# Mutating a minibinder against a bacterial conjugal transfer protein

Target, a bacterial conjugal transfer protein (possibly one domain of it): MNAVSKTLYIPLLGNVRTSKLCPALFYDPKALALEKDIPASLRNKKAPKYFYFAGAARYFTLDREVKKFIADHPQCNIINLGAGLDTTFYRIGSTTATFYELDLAPVIAKRRELLGEEENDVYIEGSFLDVVQWTEKVADKTKPTLMIASGLFYYFPKEQVSQFLRDMKGKFAHAELVFDCVNEKGMNISNKFVKKTGNLGAPMYFFIDDIKEYLREVDVNITLVEEYMLYRDAKRVVRKSGFYLASLIMYLSDKIKRVKIEHLRID

Starting minibinder, 70 residues: MEFILMYAALKTGGKYDDELDKKLLNNPNVDKDTKLIAVIYYGFFKEDEIGDDDKFLKKVLKLFKKILKQ

Predicted complex (target, then binder):
Amino acid sequence: MNAVSKTLYIPLLGNVRTSKLCPALFYDPKALALEKDIPASLRNKKAPKYFYFAGAARYFTLDREVKKFIADHPQCNIINLGAGLDTTFYRIGSTTATFYELDLAPVIAKRRELLGEEENDVYIEGSFLDVVQWTEKVADKTKPTLMIASGLFYYFPKEQVSQFLRDMKGKFAHAELVFDCVNEKGMNISNKFVKKTGNLGAPMYFFIDDIKEYLREVDVNITLVEEYMLYRDAKRVVRKSGFYLASLIMYLSDKIKRVKIEHLRID
Amino acid sequence: MEFILMYAALKTGGKYDDELDKKLLNNPNVDKDTKLIAVIYYGFFKEDEIGDDDKFLKKVLKLFKKILKQ
């Protein structure tokens, strides 16, 4: 299995398992239909349920941001940075928004193979860091535009993420970005855990302890629209579904501000 | 973040070496926030071994509160 294959399927596996275990939190028929395409070496292994629910809670949260943006701007662009095999387009359903799925060529090739092509779900090959190159493929930059970075920035040096933000200034008439991020201590212990389990593939670099301080360091006009804890809303659904330990862990994670959602305006 | 942690957990079969984390939790040179995150990790890895029962939930919460008061 090449470098594209194993990490690409991890979010899909989590979404499949959450759809079965806790559909009130997250139910994804398109992901369920892809279960058979997940490599048996992953599909036949287990992890604590919290990990499935944590990944799905991120999509639960980001889907709500996408739906709100489309409700406010029916003729908008939704840009999925580092799209992987993410099925947000299918979960949102019928809409007048145009979706763009941006990832590297091998990932887009796999996405096309497994998901096909849909009207208003446009695939773009490229790195999100090559801002001029991929934004030229967006048909109408005058539309309100929401970019989503789900589990993406962690793997990039801080200066590369900062430069991406600077390069985005002026690319769209109205642009917003929603992404998840971790605090420094959360990143450090997560890297330690990954190293101990022998997973050598992806050290993590990017964290934010203070979003306002970070935005001052980026040093372009970017507005913080909202910052909130990853599990603000999801933990209640998880608790109502009878997963009391997972819900407690989500509550404790929020209490120490381990993982946050950052919502920026960047035009 | 949680996806790379999930991948690591899948590779270990969901097991977690809690002797190393017990040494972390009891180490006075480790800051409070790092200990709190370690309790979170303890909670979700032990779920697979113990299950989701009230006694275990209280243990996790008690440990978390103990560290908060340090």

The site is mostly helical. Binder helix 1 lies among target I10, F51, R58, F193 and V194. Helix 3 spans target P48, I189 and K185, while helix 4 covers target L245, L248 and L252.

All structures and outcomes here are computed from models of the interface, not measured. Each mutant is compared with the parent, the best design so far, which stays unless a replacement is stated. Residues not labelled as the target's belong to the binder.

## 1. F3→D and L24→Y

F3 in helix 1 touches target P11, G55, R58 and Y59; L24 in helix 2 has no steady partner. What do F3→D and L24→Y do together?

Prediction: The pair is computed to be unfavorable. No reliable pose emerges, so contacts cannot show which mutation is responsible.

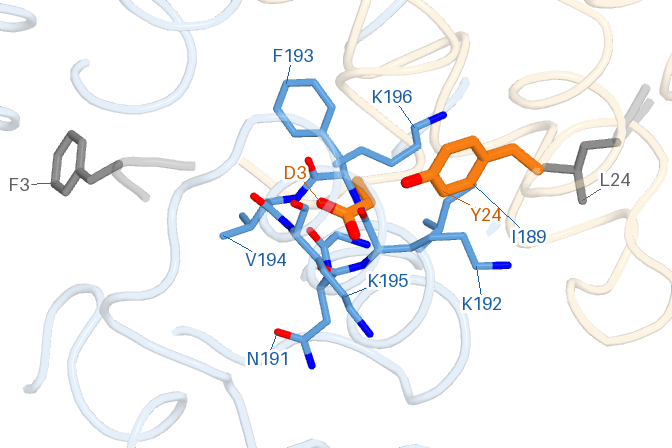
F3→D and L24→Y on the parent's pose, with target I189 through K196 (old side chains gray, new orange, target blue). The close-ups each come from a single predicted structure, whose polar contacts are dashed; a bond that most other predictions lack is treated as absent in the text.

## 2. A8→L

A8 in helix 1 sits against target F193, V194 and T197. How does A8→L fare?

Prediction: This mutant is less likely to bind, by the model, and cannot be placed confidently. Leucine probably overfills a space suited to a methyl group.

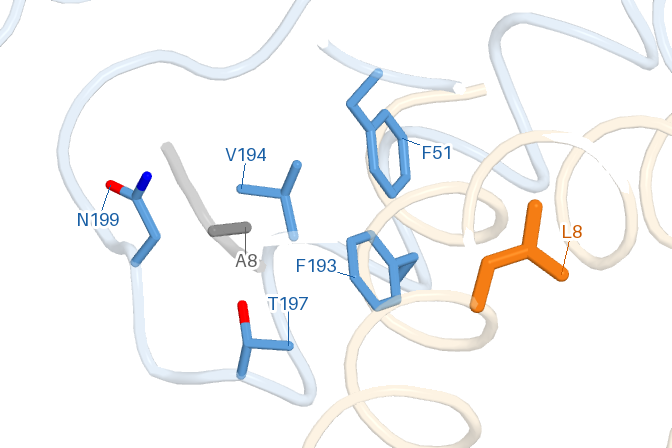
A8→L on the parent's pose, near target F193, V194 and T197.

## 3. M1→N

M1, just before helix 1, contacts target Y154, V182, M187, S190 and M204. What follows from M1→N?

Prediction: The mutation is predicted to weaken binding, and the pose is uncertain. Short, polar asparagine likely suits this largely hydrophobic pocket poorly.

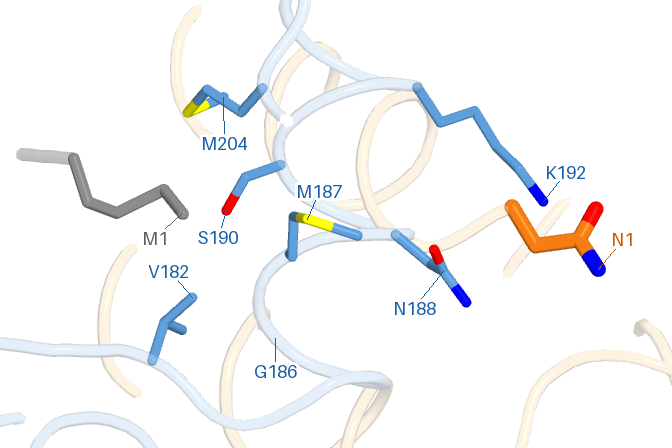
M1→N on the parent's pose, near target V182, M187 and M204.

## 4. L5→M and L10→Q

In helix 1, L5 meets target F51, S190 and F193, and L10 meets target L13, K45, K46 and A47. What about L5→M with L10→Q?

Prediction: The model makes binding less likely and gives no dependable pose. Either altered shape at position 5 or added polarity at 10 could disturb packing.

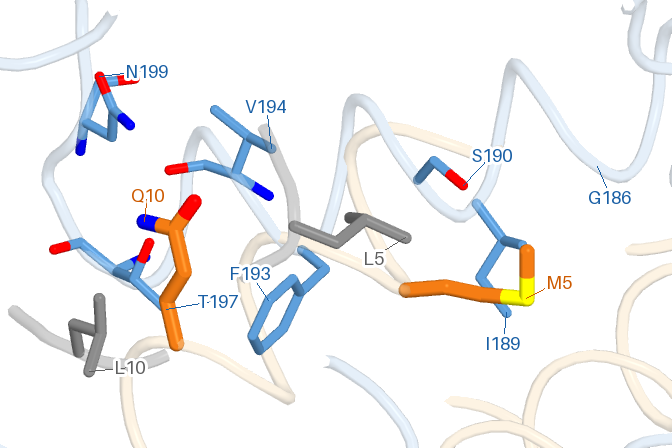
L5→M and L10→Q on the parent's pose, with target S190, F193 and V194.

## 5. F3→D and F56→V

F3 lies against target P11, G55, R58 and Y59, and F56 in helix 4 against target L245. How does F3→D fare with F56→V?

Prediction: The pair is predicted to strengthen binding greatly, and this mutant becomes the parent. D3 keeps target P11 and forms a salt bridge with target R58, while V56 still reaches target L245. Charge pairing plausibly helps, though neither mutation is tested alone. Mutant 1 shares F3→D, which casts suspicion on its L24→Y.

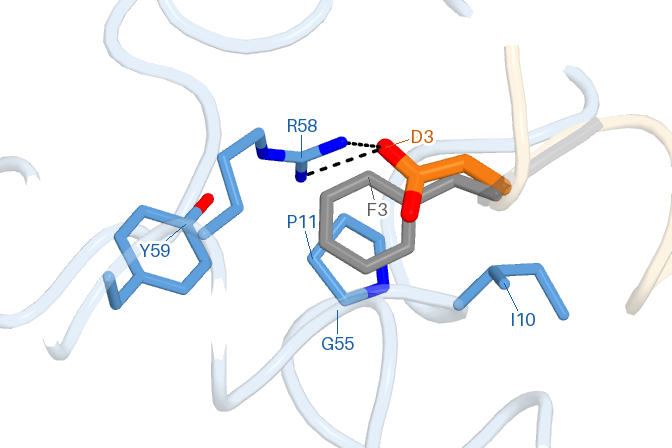
F3→D beside target P11, R58 and Y59.

## 6. A9→M and D53→R

A9 in helix 1 only grazes target K46, A47, P48, F51 and F193; D53 in helix 4 touches target L245. What comes of A9→M with D53→R?

Prediction: Together they are computed to be unfavorable. M9 rests on target P48 and F51, and R53 hydrogen-bonds to the backbone of target G242, but F45 loses target F51. Crowding by methionine or the charge reversal may be responsible.

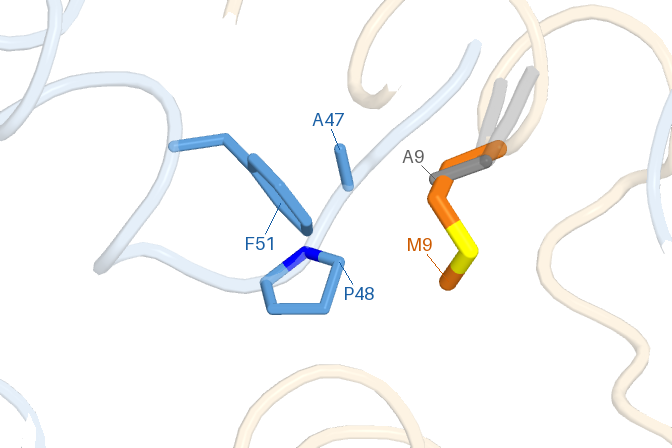
A9→M beside target A47, P48 and F51.

## 7. D53→Y

D53 contacts target L245. What does D53→Y do alone?

Prediction: Binding is predicted to weaken. Y53 keeps that contact and hydrogen-bonds to the backbone of target Y244 and L245, but E47 loses target K49. A negative charge near that lysine may matter, which would also fit mutant 6.

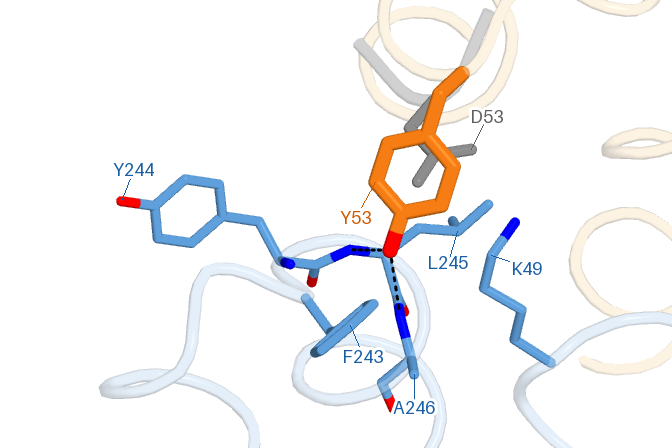
D53→Y beside target K49, Y244 and L245.

## 8. F44→A

F44 in helix 3 presses against target Y50, F51 and I249. What is the effect of F44→A?

Prediction: The mutant is more likely to bind, by the model, and becomes the parent. A44 retains target Y50 and F51, while new hydrogen bonds join E2 to target Y231 and E47 to the backbone of target Y50. Removing the ring may let neighboring residues settle closer.

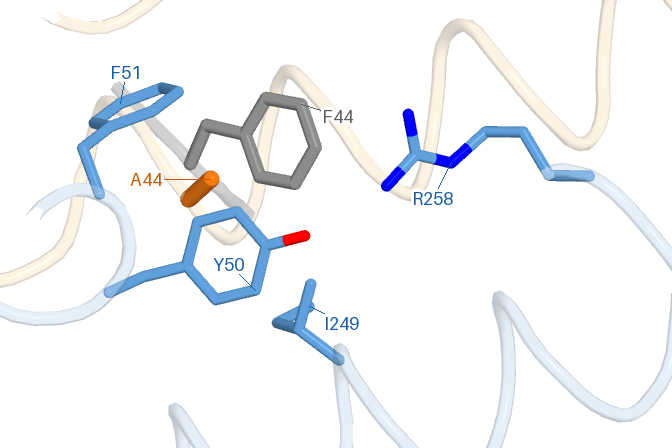
F44→A beside target Y50, F51 and I249.

## 9. D3→E and T34→I

D3 touches target P11 and pairs with target R58; T34 in helix 3 brushes target K185 and I189. How do D3→E and T34→I fare?

Prediction: They are computed to be strongly unfavorable. E3 keeps both partners and I34 packs against both of its neighbors, but E2 loses target Y231 and I4 loses target M204. These modest changes do not explain so large an effect.

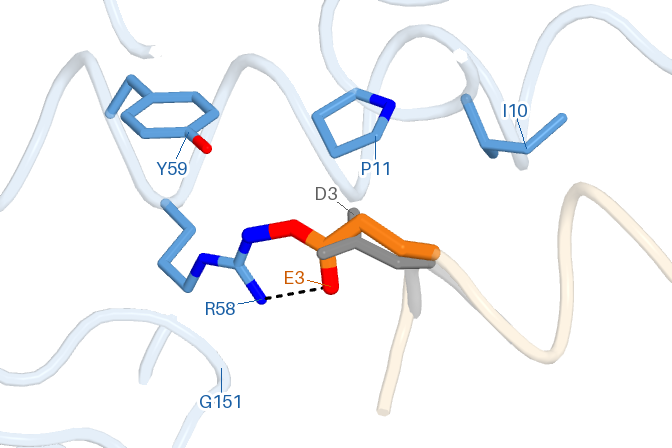
D3→E beside target P11 and R58.

## 10. D31→E and T34→N

Loop residue D31 lies against target K185 in a salt bridge, and T34 skims target K185 and I189. What happens with D31→E and T34→N?

Prediction: Binding is predicted to weaken greatly. E31 keeps the bridge without the packing, N34 touches target K185, and E2 loses target Y231. Mutant 9 also replaces T34, so threonine may matter, but neither mutant isolates it.

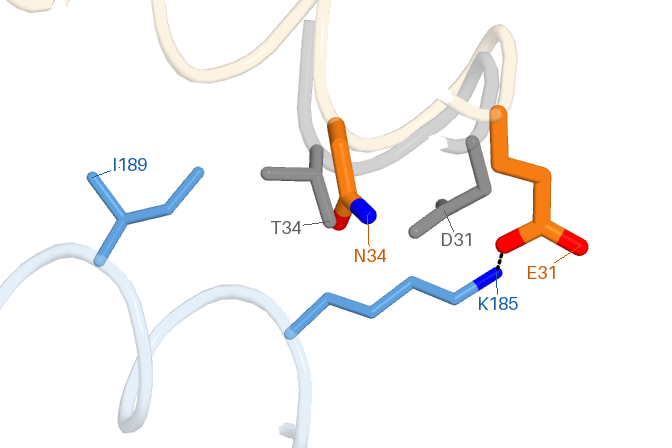
D31→E and T34→N beside target K185 and I189.

## 11. M6→L and T12→E

In helix 1, M6 nestles among target I10, G14, F51 and Y52, and T12 touches target T197. What do M6→L and T12→E bring?

Prediction: By the model, this mutant is far less likely to bind. The pose shifts: L6 meets target S190 and F193, E12 pairs with target K6, and M1 leaves target Y154, V182 and S190. Branched leucine may fit methionine's pocket poorly, or the new charge may pull the helix away.

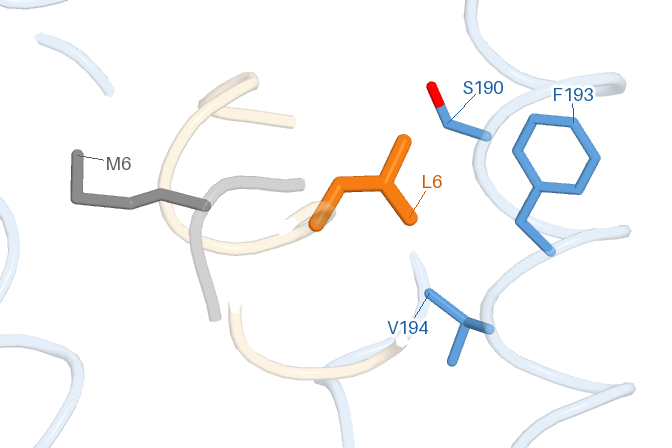
M6→L near target S190, F193 and V194, with the parent laid onto the new pose.

## 12. D31→Y and L57→Y

D31 pairs with target K185, and L57 in helix 4 contacts target Y244, L245 and L248. How does D31→Y with L57→Y compare?

Prediction: The combination is computed to be highly unfavorable, with no trustworthy pose. Tyrosine cannot form the salt bridge at position 31 and may be too bulky at 57.

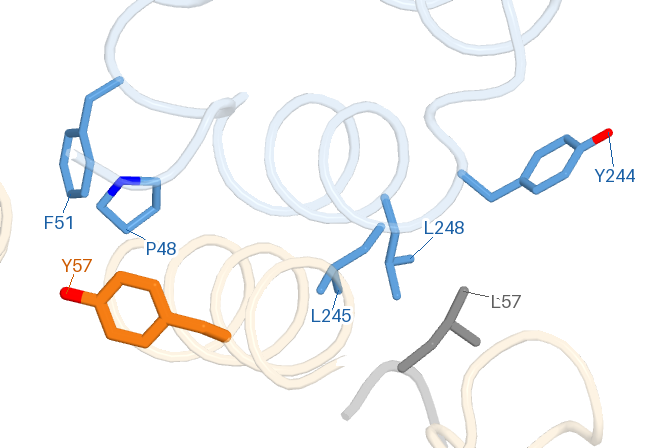
L57→Y on the parent's pose, near target Y244, L245 and L248.

## 13. Y16→F

Loop residue Y16 has no consistent target contact in the parent. What does Y16→F do?

Prediction: Predicted binding is essentially unchanged, and the parent stays. F16 also lacks a steady partner, so the hydroxyl probably matters little.

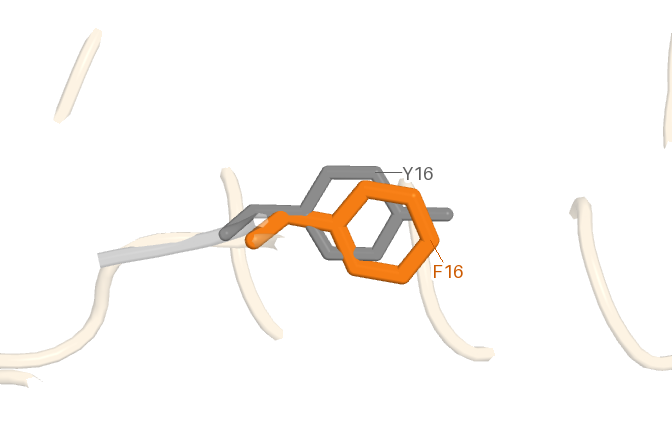
Y16→F, with no target residue close enough to draw.

## 14. Y7→L and D48→M

Y7 in helix 1 touches target I10 and L42; D48 in helix 3 forms a salt bridge with target K49. What results from Y7→L and D48→M?

Prediction: The pair is computed to be favorable, and both mutations carry forward. L7 keeps target I10, M48 lies along target K46, A47 and P48, and Y41 gains a hydrogen bond to target R258. Packing along this target loop may outweigh the lost bridge.

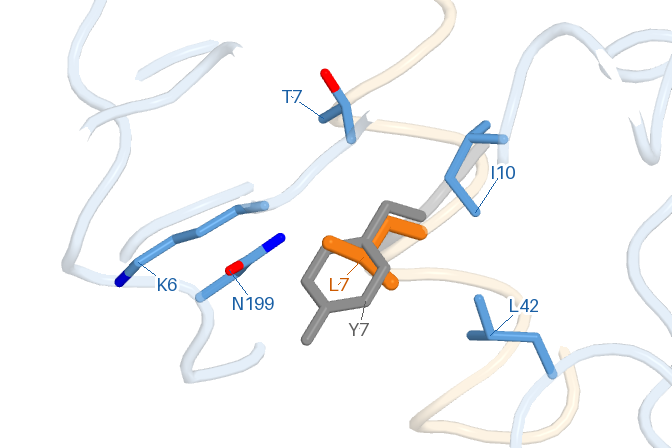
Y7→L beside target I10 and L42.

## 15. L5→T and E47→F

L5 contacts target F51, F193 and V194. E47 in helix 3 touches target P48 and L245 and holds target K49 by a salt bridge and a backbone hydrogen bond. What about L5→T with E47→F?

Prediction: These mutations are predicted to weaken binding sharply. T5 meets target F51, S190 and F193; F47 touches target K49 and L245 without either polar link. Losing those links, leucine's hydrophobic bulk, or both is the likely cost.

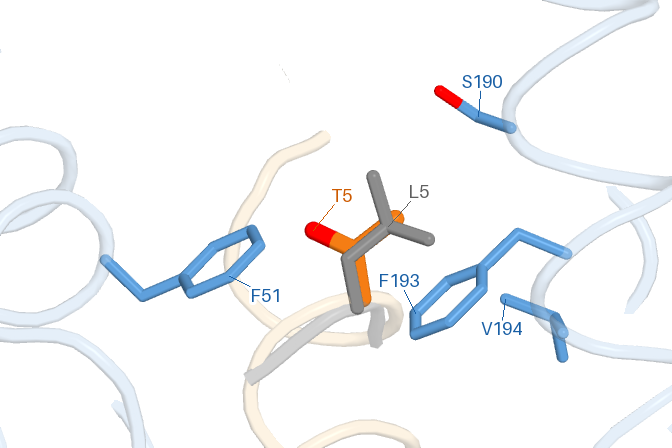
L5→T beside target F51, S190, F193 and V194.

## 16. M48→A

M48 runs along target K46, A47 and P48. How does M48→A fare?

Prediction: Binding becomes less likely, by the model. A48 reaches only target P48, suggesting that methionine's length supplies useful packing.

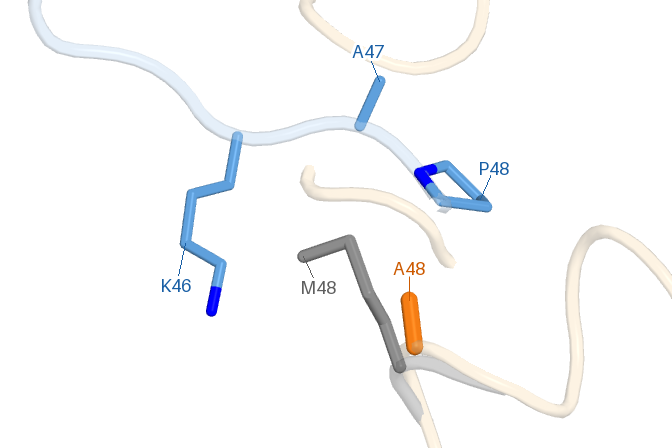
M48→A beside target K46, A47 and P48.

## 17. D33→W and D53→L

D33 in helix 3 forms a salt bridge with target K185, and D53 touches target L245. What follows from D33→W and D53→L?

Prediction: The change is computed to be unfavorable. W33 rests on target K185 and I256 without the bridge, and L53 keeps target L245. Hydrophobic contact apparently does not repay removing acids near target lysines.

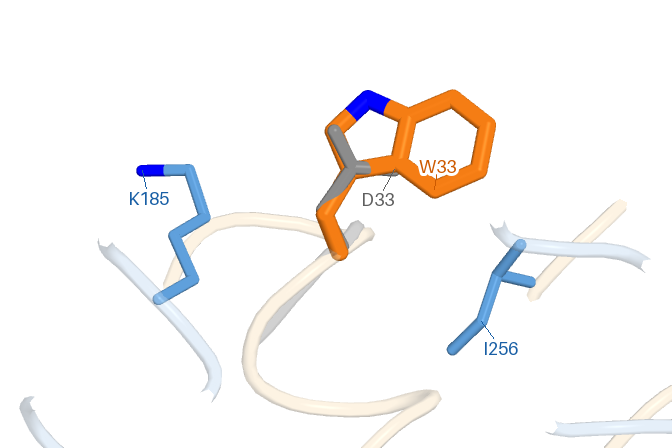
D33→W beside target K185 and I256.

## 18. D21→F and F64→V

D21 in helix 2 has no steady partner; F64 in helix 4 contacts target L252, K255 and I256. What do D21→F and F64→V do?

Prediction: They are predicted to strengthen binding, and both are kept. F21 only brushes target F193, and V64 retains just target L252. Elsewhere, E2, A9 and K11 gain target F51, A47 and L200, respectively. The mutated residues' contacts do not explain the gain; helix 1 may seat better.

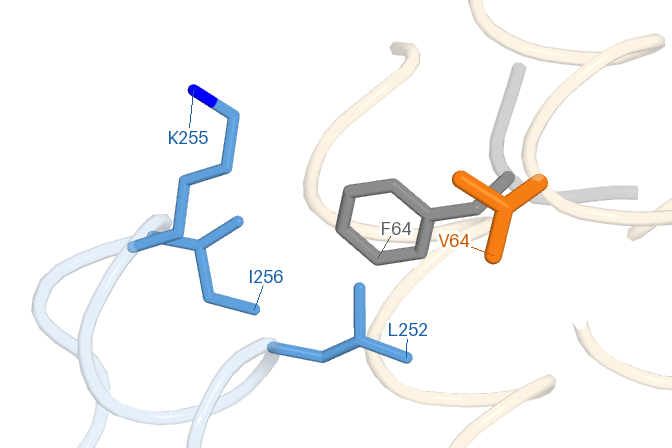
F64→V beside target L252, K255 and I256.

## The resulting design

Mutant 18 is the best overall, carrying F3→D, Y7→L, D21→F, F44→A, D48→M, F56→V and F64→V. By the model, it is far more likely to bind than the start, and its interface is confidently predicted.

Final sequence: MEDILMLAALKTGGKYDDELFKKLLNNPNVDKDTKLIAVIYYGAFKEMEIGDDDKVLKKVLKLVKKILKQ

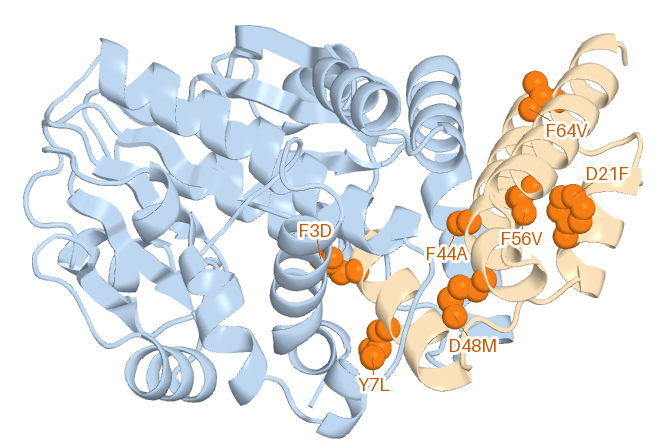
The final complex, target pale blue and binder pale orange, with side chains that differ from the start as orange spheres.

## What this target wants

The predictions favor a hydrophobic face on helix 1, built from M1, I4, L5 and M6, with I37, I40 and Y41 on helix 3 and aliphatic helix 4 residues over target L245, L248 and L252. Single mutations support methionine at 1 and 48, small alanine at 8 and 44, and aspartate at 53.

Around this core, the favored design pairs acids with the target's basic residues: E2 with target R258, D3 with target R58, D31 with target K185, and E47 and D53 with target K49.

The predictions argue against bulk at 8 or 44, a short polar residue at 1, and trimming 48. They also discourage replacing L5, M6, T34 or L57, and lengthening or removing the paired acids, although that evidence comes mostly from double mutants.